# Shaping a minibinder against a ribonuclease P protein

The target is the protein component of ribonuclease P from Phycisphaerae, part of the enzyme that trims precursor tRNAs.

Target sequence: MVSPCRGLLSSTSVPEAPLHFRQRHRLSHAREFAAAFNAKVRKSRGPLLVFTLPNDLGHSRLGLSVGTRVGNAVARNRVKRLIREAFRLEQHALVIDGRGYDIVATVRPAARGDGSARPRQPLMPLASLRRVLVDLVREADTEWRRRERRDAAAGSEAQP

Starting binder, 63 residues: DEEDIKIFIKIAESALENGDGEDFADFLQDFLDDDDDEDFGENPEFRAFLKKLLKKVLKKLKQ

The predicted pose of the binder on its target:
């Protein structure tokens, strides 16, 4: 049993759903990106930075915000493909106890001024990126649960 | 989209007040660069607004 999802709060069943990155997994409106930023729950590790916002969809969604400071179009596309692939492979692990997240992933430059730190190669190995992405979303979920408890104690009807 | 504009303005103001202005400027810059290529219908007026907003945020950060 190598599944990390043996939590007392979630099912032990393993879903057999296909691993696709489809339109429904994609943030497609500017306000969705802005909402994730504005929620102020961001987590980072190395060059990867994610902004999270819980949703009510039962699955997570990904928005990519990878700018020219990462490099040229080839470098940007390579990084975006890598993050999409990590998301696709981990899409079930990115749903925490049935809660899906809108995730905006960005890439910080590894080193300013070096230029060579811009990806002439992938952001990090795919296996590492998969682990980092899941870990960051789990850390964000912990923080969101704390906010939720705090808001419920102060008055649950006041939530946005 | 007028609601998107209002939301972005509120977020920019909050970011500047909270010390998140540099992070928001980076976010907005990346959004402007990436958004053009793949995921959104292009709206030249909205992109022009976002570029002006980015300039304002960057200017405010240098104060």
């Amino acid at each position: 049993m190598v599944s990390p999802c043996r939590g007392l709060l979630s099912s032990t069943s393993v879903p057999e759903a296909p691993l696709h990155f489809r339109q429904r997994h994609r943030l497609s409106h500017a306000r969705e990106f802005a909402a994730a930023f504005n929620a102020k729950v961001r987590k980072s590790r190395g060059p990867l930075l994610v902004f999270t916002l819980p949703n009510d969809l039962g699955h997570s969604r990904l928005g990519l915000s990878v700018g020219t400071r990462v490099g040229n179009a080839v470098a940007r596309n390579r990084v975006k493909r890598l993050i999409r692939e990590a998301f696709r492979l981990e899409q079930h692990a990115l749903v925490i106890d049935g809660r899906g997240y809108d995730i905006v992933a960005t890439v910080r430059p590894a080193a300013r001024g070096d230029g060579s730190a811009r990806p002439r190669q992938p952001l990090m190995p795919l296996a590492s990126l998969r682990r980092v992405l899941v870990d960051l979303v789990r850390e964000a979920d912990t923080e969101w649960r704390r906010r939720e408890r705090r808001d419920a104690a102060a008055g649950s009807e006041a939530q946005p | 989209d007028e609601e998107d504009i209002k939301i972005f303005i509120k977020i920019a103001e909050s970011a500047l007040e909270n010390g998140d202005g540099e992070d928001f400027a980076d976010f907005l810059q990346d959004f402007l660069d990436d958004d053009d290529d793949e995921d959104f219908g292009e709206n030249p007026e909205f992109r022009a607004f976002l570029k002006k907003l980015l300039k304002k945020v960057l200017k405010k950060l240098k104060q």

The binder starts with its first two helices against the target. Its Phe8, Ile11, Phe24, Phe27 and Phe31 cover a patch formed by target Ala30, Phe33, Ala34 and Phe37. Around them, binder aspartates pair with target Arg26, Arg31, Arg42, Arg69 and Lys80.

Nothing here has been measured; every structure and outcome is a prediction. Each trial alters the best design so far, called the parent sequence.

## 1. p.Ile11Met

Would p.Ile11Met disrupt binding? Yes, it is predicted to. In the binder's first helix, Ile11 rests against target Ala34, Phe37 and Asn38. With methionine, no reliable pose emerges, so there are no new contacts to inspect. The longer, more flexible side chain may fit poorly here.

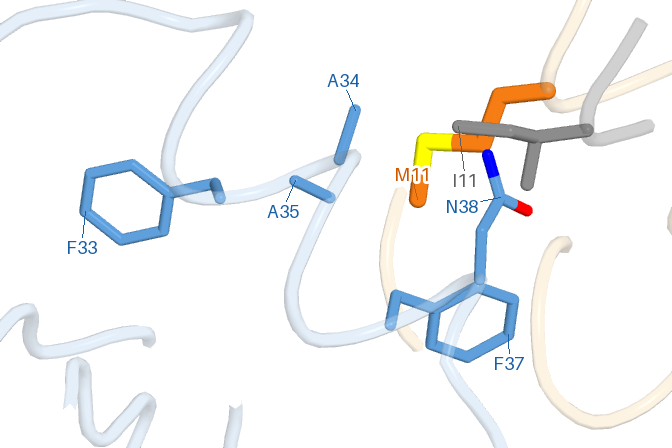
The p.Ile11Met swap near target Ala34, Phe37 and Asn38, with the old side chain gray, the new one orange and target residues blue. Throughout, dashed lines are the polar contacts of just the one model drawn; the text follows the consensus of the predictions, so the two can differ.

## 2. p.Phe31Tyr

True or false: p.Phe31Tyr would outperform the parent sequence? False, the two are predicted to roughly tie, and the parent stays. This second-helix position touches target Ala30 and Phe33 with either ring, which may explain the tolerance. Its backbone hydrogen bond to target Ser65 disappears, as does binder Phe40's contact with target Phe33, at little apparent cost.

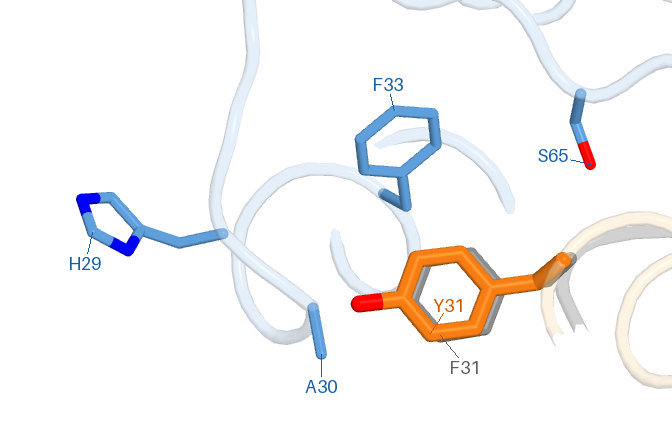
The p.Phe31Tyr swap beside target Ala30, Phe33 and Ser65.

## 3. p.Asp4Arg

Compare p.Asp4Arg with the parent sequence: which binds more tightly? The parent is expected to. Asp4, early in the first helix, forms a salt bridge with target Arg31. The variant cannot be placed with confidence, plausibly because an attraction has become a repulsion between positive charges.

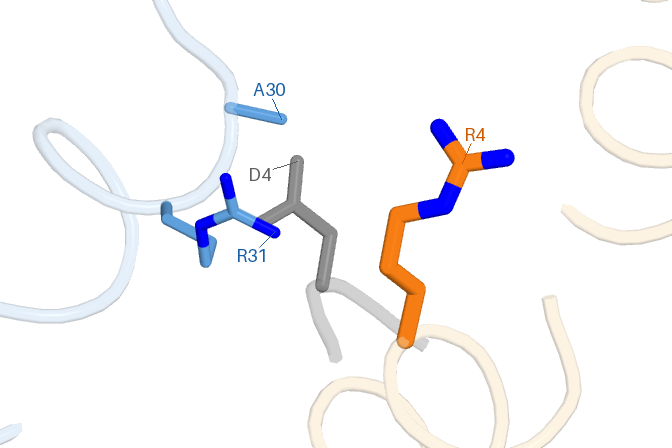
The p.Asp4Arg swap near target Ala30 and Arg31.

## 4. p.Phe27Tyr

Is p.Phe27Tyr an upgrade for binding? No, it is a predicted downgrade. From the second helix, Phe27 nestles among target Phe33, Phe37, Phe51 and Val104. Tyrosine leaves the pose uncertain. Burying a hydroxyl without a hydrogen-bond partner is costly, and these greasy surroundings probably offer none.

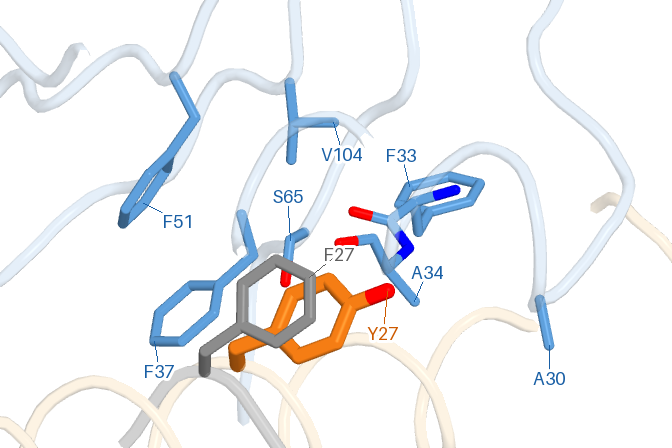
The p.Phe27Tyr swap among target Phe33, Phe37, Phe51 and Val104.

## 5. p.Asp33Glu

Would p.Asp33Glu disrupt binding? No, predicted binding improves greatly, and this variant becomes the parent sequence. At the end of the second helix, both acids lie against target Gly67 and Thr68 and hydrogen-bond to Thr68, including its backbone. Binder Phe27 also gains contact with target Ala34. Such similar contacts hardly explain so large a gain, though the longer side chain may reach the target loop with less strain.

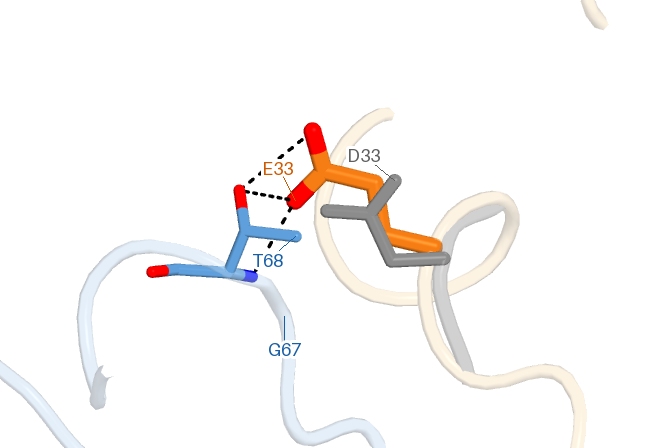
The p.Asp33Glu swap beside target Gly67 and Thr68.

## 6. p.Ile11Val

True or false: p.Ile11Val would outperform the parent sequence? True, it is predicted to bind better and is carried forward. Valine keeps isoleucine's contacts with target Ala34, Phe37 and Asn38. Binder Asp4 now reaches target Ala30 and the backbone of Arg31, while binder Asp26 loses target Arg69. Considering methionine too, a compact side chain seems to help the first helix settle.

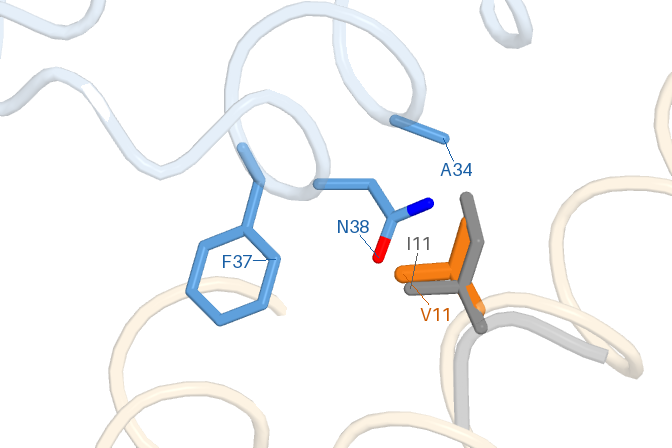
The p.Ile11Val swap against target Ala34, Phe37 and Asn38.

## 7. p.Glu38Ile

Which binds more tightly, p.Glu38Ile or the parent sequence? The parent, according to the prediction. This binder loop position trades a salt bridge with target Arg26 for nonpolar contact with target Phe33. Hydrogen bonds appear from binder Ser14 to target Lys40 and from binder Asp39 to target Ser28, but binder Asp4 and Ile7 lose contacts around target Ala30 and Arg31. The gains apparently fail to cover the losses.

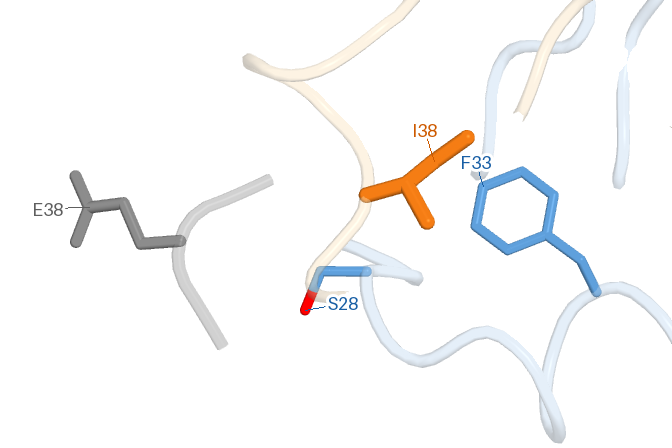
The p.Glu38Ile swap near target Ser28 and Phe33, with the old binder laid onto the new pose.

## 8. p.Phe31Leu + p.Glu38Ile

Is p.Phe31Leu + p.Glu38Ile an upgrade? Yes, predicted binding improves, and both swaps enter the parent sequence. Leu31 keeps the contact with target Phe33 and the backbone bond to target Ser65, but gives up target Ala30. Ile38, again without the salt bridge to target Arg26, now touches both Ala30 and Phe33. Binder Asp26 also pairs with target Arg69 and Arg112.

Why might isoleucine work now, when it hurts alone? The smaller leucine may make room for it. Leucine is never tried alone, so the gain belongs to the pair.

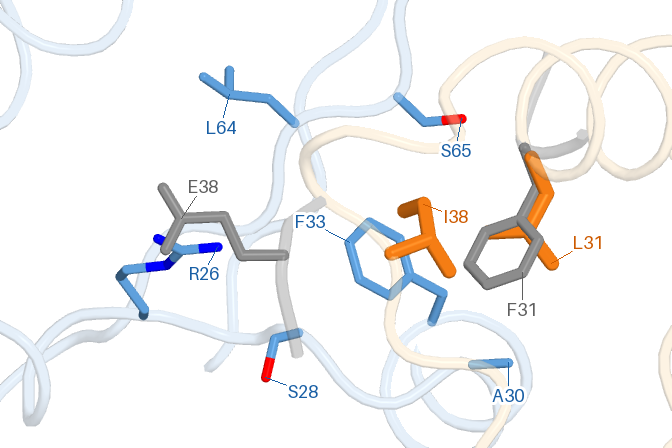
The p.Phe31Leu + p.Glu38Ile swaps near target Arg26, Ala30, Phe33 and Ser65.

## 9. p.Asp30Ser

Would p.Asp30Ser disrupt binding? Yes, the predicted loss is large. Asp30, in the second helix, lies against target Gly67, pairs with target Arg69 and hydrogen-bonds to target Thr106. Serine merely contacts target Ser65, and binder Asp26 loses target Arg112. Short and uncharged, serine seems unable to replace the carboxylate in this network.

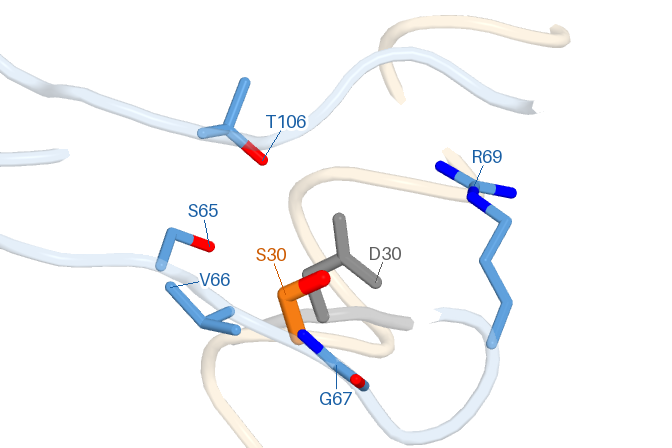
The p.Asp30Ser swap near target Ser65, Gly67, Arg69 and Thr106.

## 10. p.Asp23Tyr

True or false: p.Asp23Tyr would outperform the parent sequence? False, it is expected to bind far more weakly. Asp23, earlier in the second helix, touches target Phe37 and pairs with target Arg42. Tyrosine instead meets target Leu49, and the pose shifts. Binder Glu22 finds target Arg69, but binder Ile7, Asp26 and Phe27 all lose contacts. The bulky, neutral ring probably removes an anchor and displaces the helix.

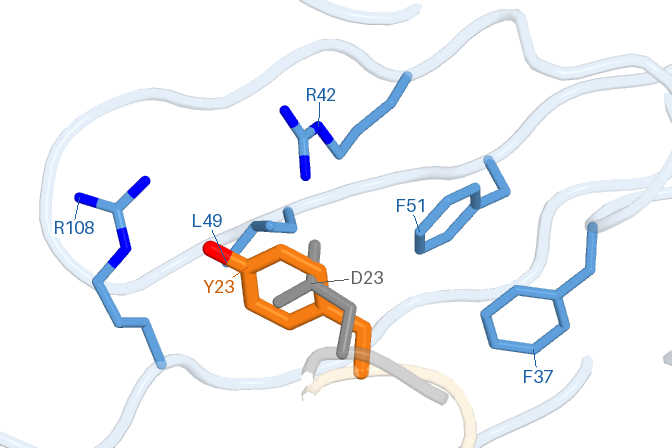
The p.Asp23Tyr swap near target Phe37, Arg42 and Leu49, with the old binder laid onto the new pose.

## 11. p.Asp34Glu

Set p.Asp34Glu beside the parent sequence: which holds the target more tightly? The prediction favors the parent. In the loop after the second helix, both acids hydrogen-bond to the backbone of target Val66 and pair with target Lys80. Glutamate adds a salt bridge to target Arg76 but no longer packs against Val66, and binder Asp26 loses target Arg112. Close fit may matter more here than another charge pair.

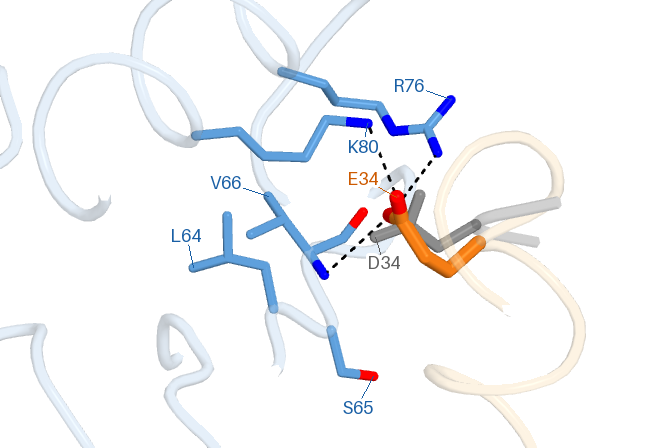
The p.Asp34Glu swap beside target Val66, Arg76 and Lys80.

## 12. p.Asp26Glu

Is p.Asp26Glu an upgrade? No, it is a predicted sideways move, and the parent sequence stays. Asp26, on the second helix, pairs with target Arg69 and Arg112. Glutamate keeps Arg69 and rests against it, but lets go of Arg112, while binder Asp1 gains target Arg31. Either acid seems adequate, so the Arg112 link may be dispensable.

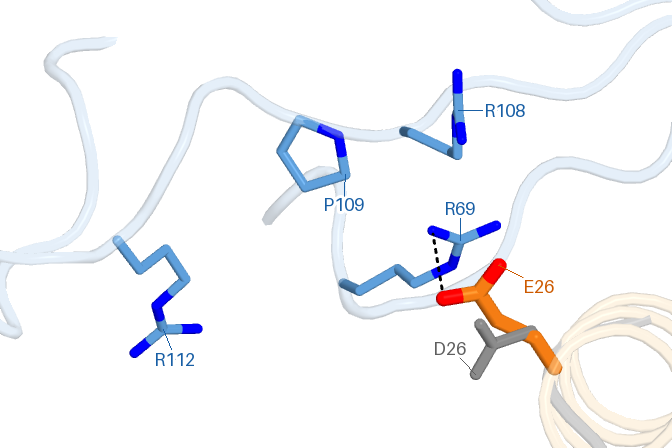
The p.Asp26Glu swap near target Arg69 and Arg112.

## 13. p.Gln29Glu + p.Asp37Glu

Would p.Gln29Glu + p.Asp37Glu disrupt binding? No, predicted binding is about the same, and neither swap is kept. Binder position 29, in the second helix, goes from no lasting contact to salt bridges with target Arg69 and Arg112. In the binder loop, position 37 retains target Lys80 and Arg84, adds contact with target Leu64, and trades its salt bridge with target Arg26 for a backbone hydrogen bond. Binder Glu33 and Asp34 also reach target Arg76. The extra contacts bring no evident benefit, perhaps because exposed charges already interact well with water.

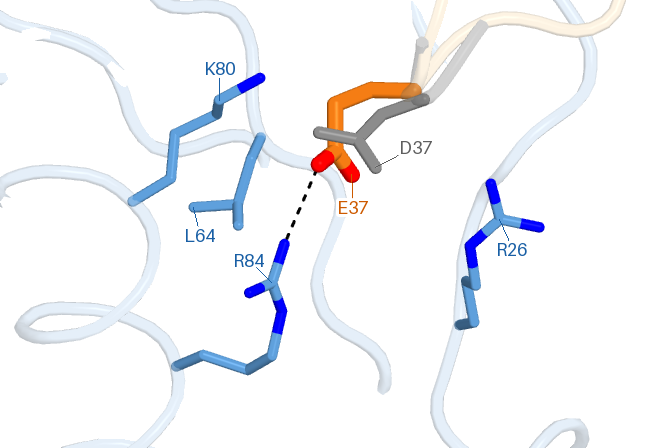
The p.Asp37Glu swap among target Arg26, Leu64, Lys80 and Arg84.

## 14. p.Phe8Leu

True or false: p.Phe8Leu would outperform the parent sequence? False, its predicted binding is much weaker. From the first helix, Phe8 covers target Ala30 and Ala34, which leucine only grazes. Elsewhere, binder Phe46 reaches target Ala30, but binder Phe27 loses target Ala34 and binder Asp30 loses target Arg69. Alanines offer so little bulk that a broad ring is probably needed to fill the space.

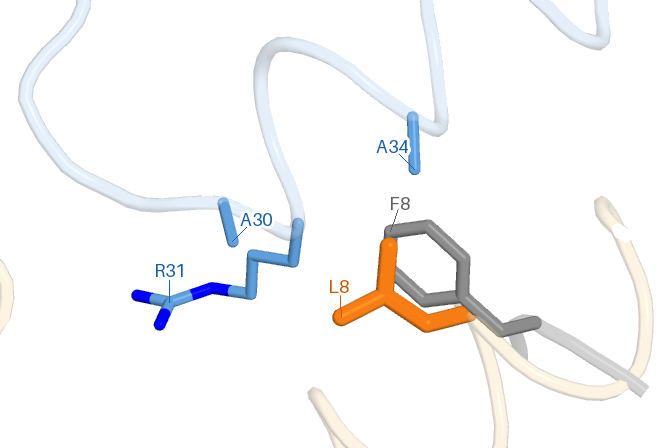
The p.Phe8Leu swap near target Ala30 and Ala34.

## 15. p.Gln29Glu + p.Phe40Asp

Which binds more tightly, p.Gln29Glu + p.Phe40Asp or the parent sequence? The parent, by a wide predicted margin. This time Glu29, like glutamine, finds no stable partner. In the binder loop, Phe40's packing against target Ala30 gives way to a hydrogen bond with that residue's backbone, and binder Asp39 loses its own backbone bond to Ala30. Replacing nonpolar cover with a charge is the likelier cause, but neither swap is tested alone.

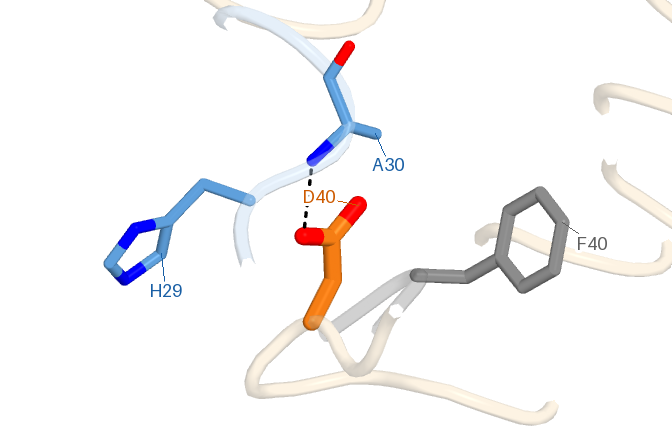
The p.Phe40Asp swap beside target His29 and Ala30.

## 16. p.Glu33Lys

Is p.Glu33Lys an upgrade? No, the prediction makes it a downgrade. Lysine still touches target Thr68 but lacks glutamate's hydrogen bonds to it, and binder Asp34 loses its packing against target Val66. Lysine's amine cannot accept hydrogen bonds as a carboxylate does. Given the earlier result with aspartate, both chemistry and reach seem to count.

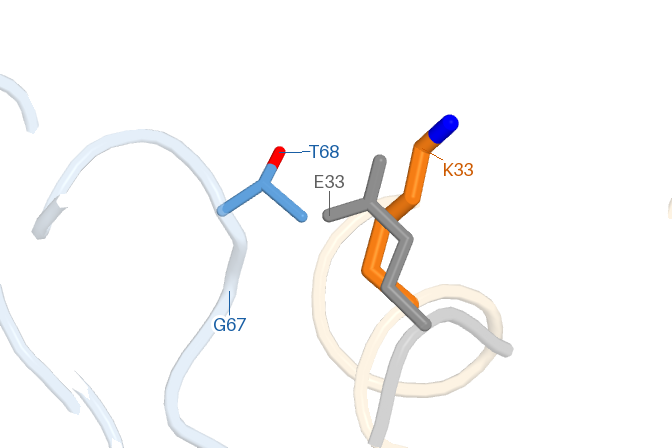
The p.Glu33Lys swap beside target Gly67 and Thr68.

## 17. p.Asp4Thr

Would p.Asp4Thr disrupt binding? Yes, predicted binding weakens. Threonine stays against target Arg31 but cannot form the salt bridge. Binder Asp39 also loses contacts with target His29 and Ala30, although binder Asp37 and Phe46 gain others. Since neutral and positive replacements both fare worse, the negative charge probably matters.

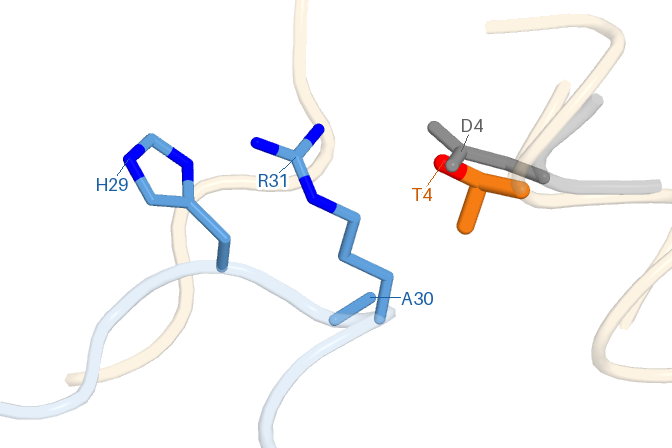
The p.Asp4Thr swap near target Ala30 and Arg31.

## What this target wants

The best design comes from trial 8 and carries p.Ile11Val + p.Phe31Leu + p.Asp33Glu + p.Glu38Ile. Its modelled interface is confident, and it is predicted to bind far better than the start.

Final sequence: DEEDIKIFIKVAESALENGDGEDFADFLQDLLEDDDDIDFGENPEFRAFLKKLLKKVLKKLKQ

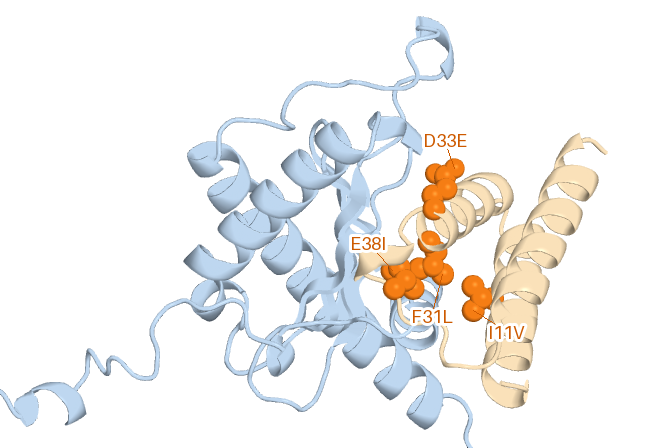
The final complex, with the target pale blue, the binder pale orange and side chains that differ from the start as orange spheres.

The predictions favor a closely fitted nonpolar center over target Ala30, Phe33, Ala34 and Phe37. On the binder, that means phenylalanine at 8, 27 and probably 40, compact valine at 11, and Leu31 together with Ile38.

Around that center, they favor acids: binder Asp4, Asp23, Asp30 and Asp34 facing target Arg31, Arg42, Arg69 and Lys80, respectively, and binder Glu33 hydrogen-bonding to target Thr68. Length matters, with glutamate preferred at binder position 33, aspartate at 34 and either at 26.

The predictions argue against neutralizing or reversing these charges, burying a hydroxyl at binder position 27, shrinking 8 or putting methionine at 11. Extra salt bridges alone offer no assurance of better predicted binding.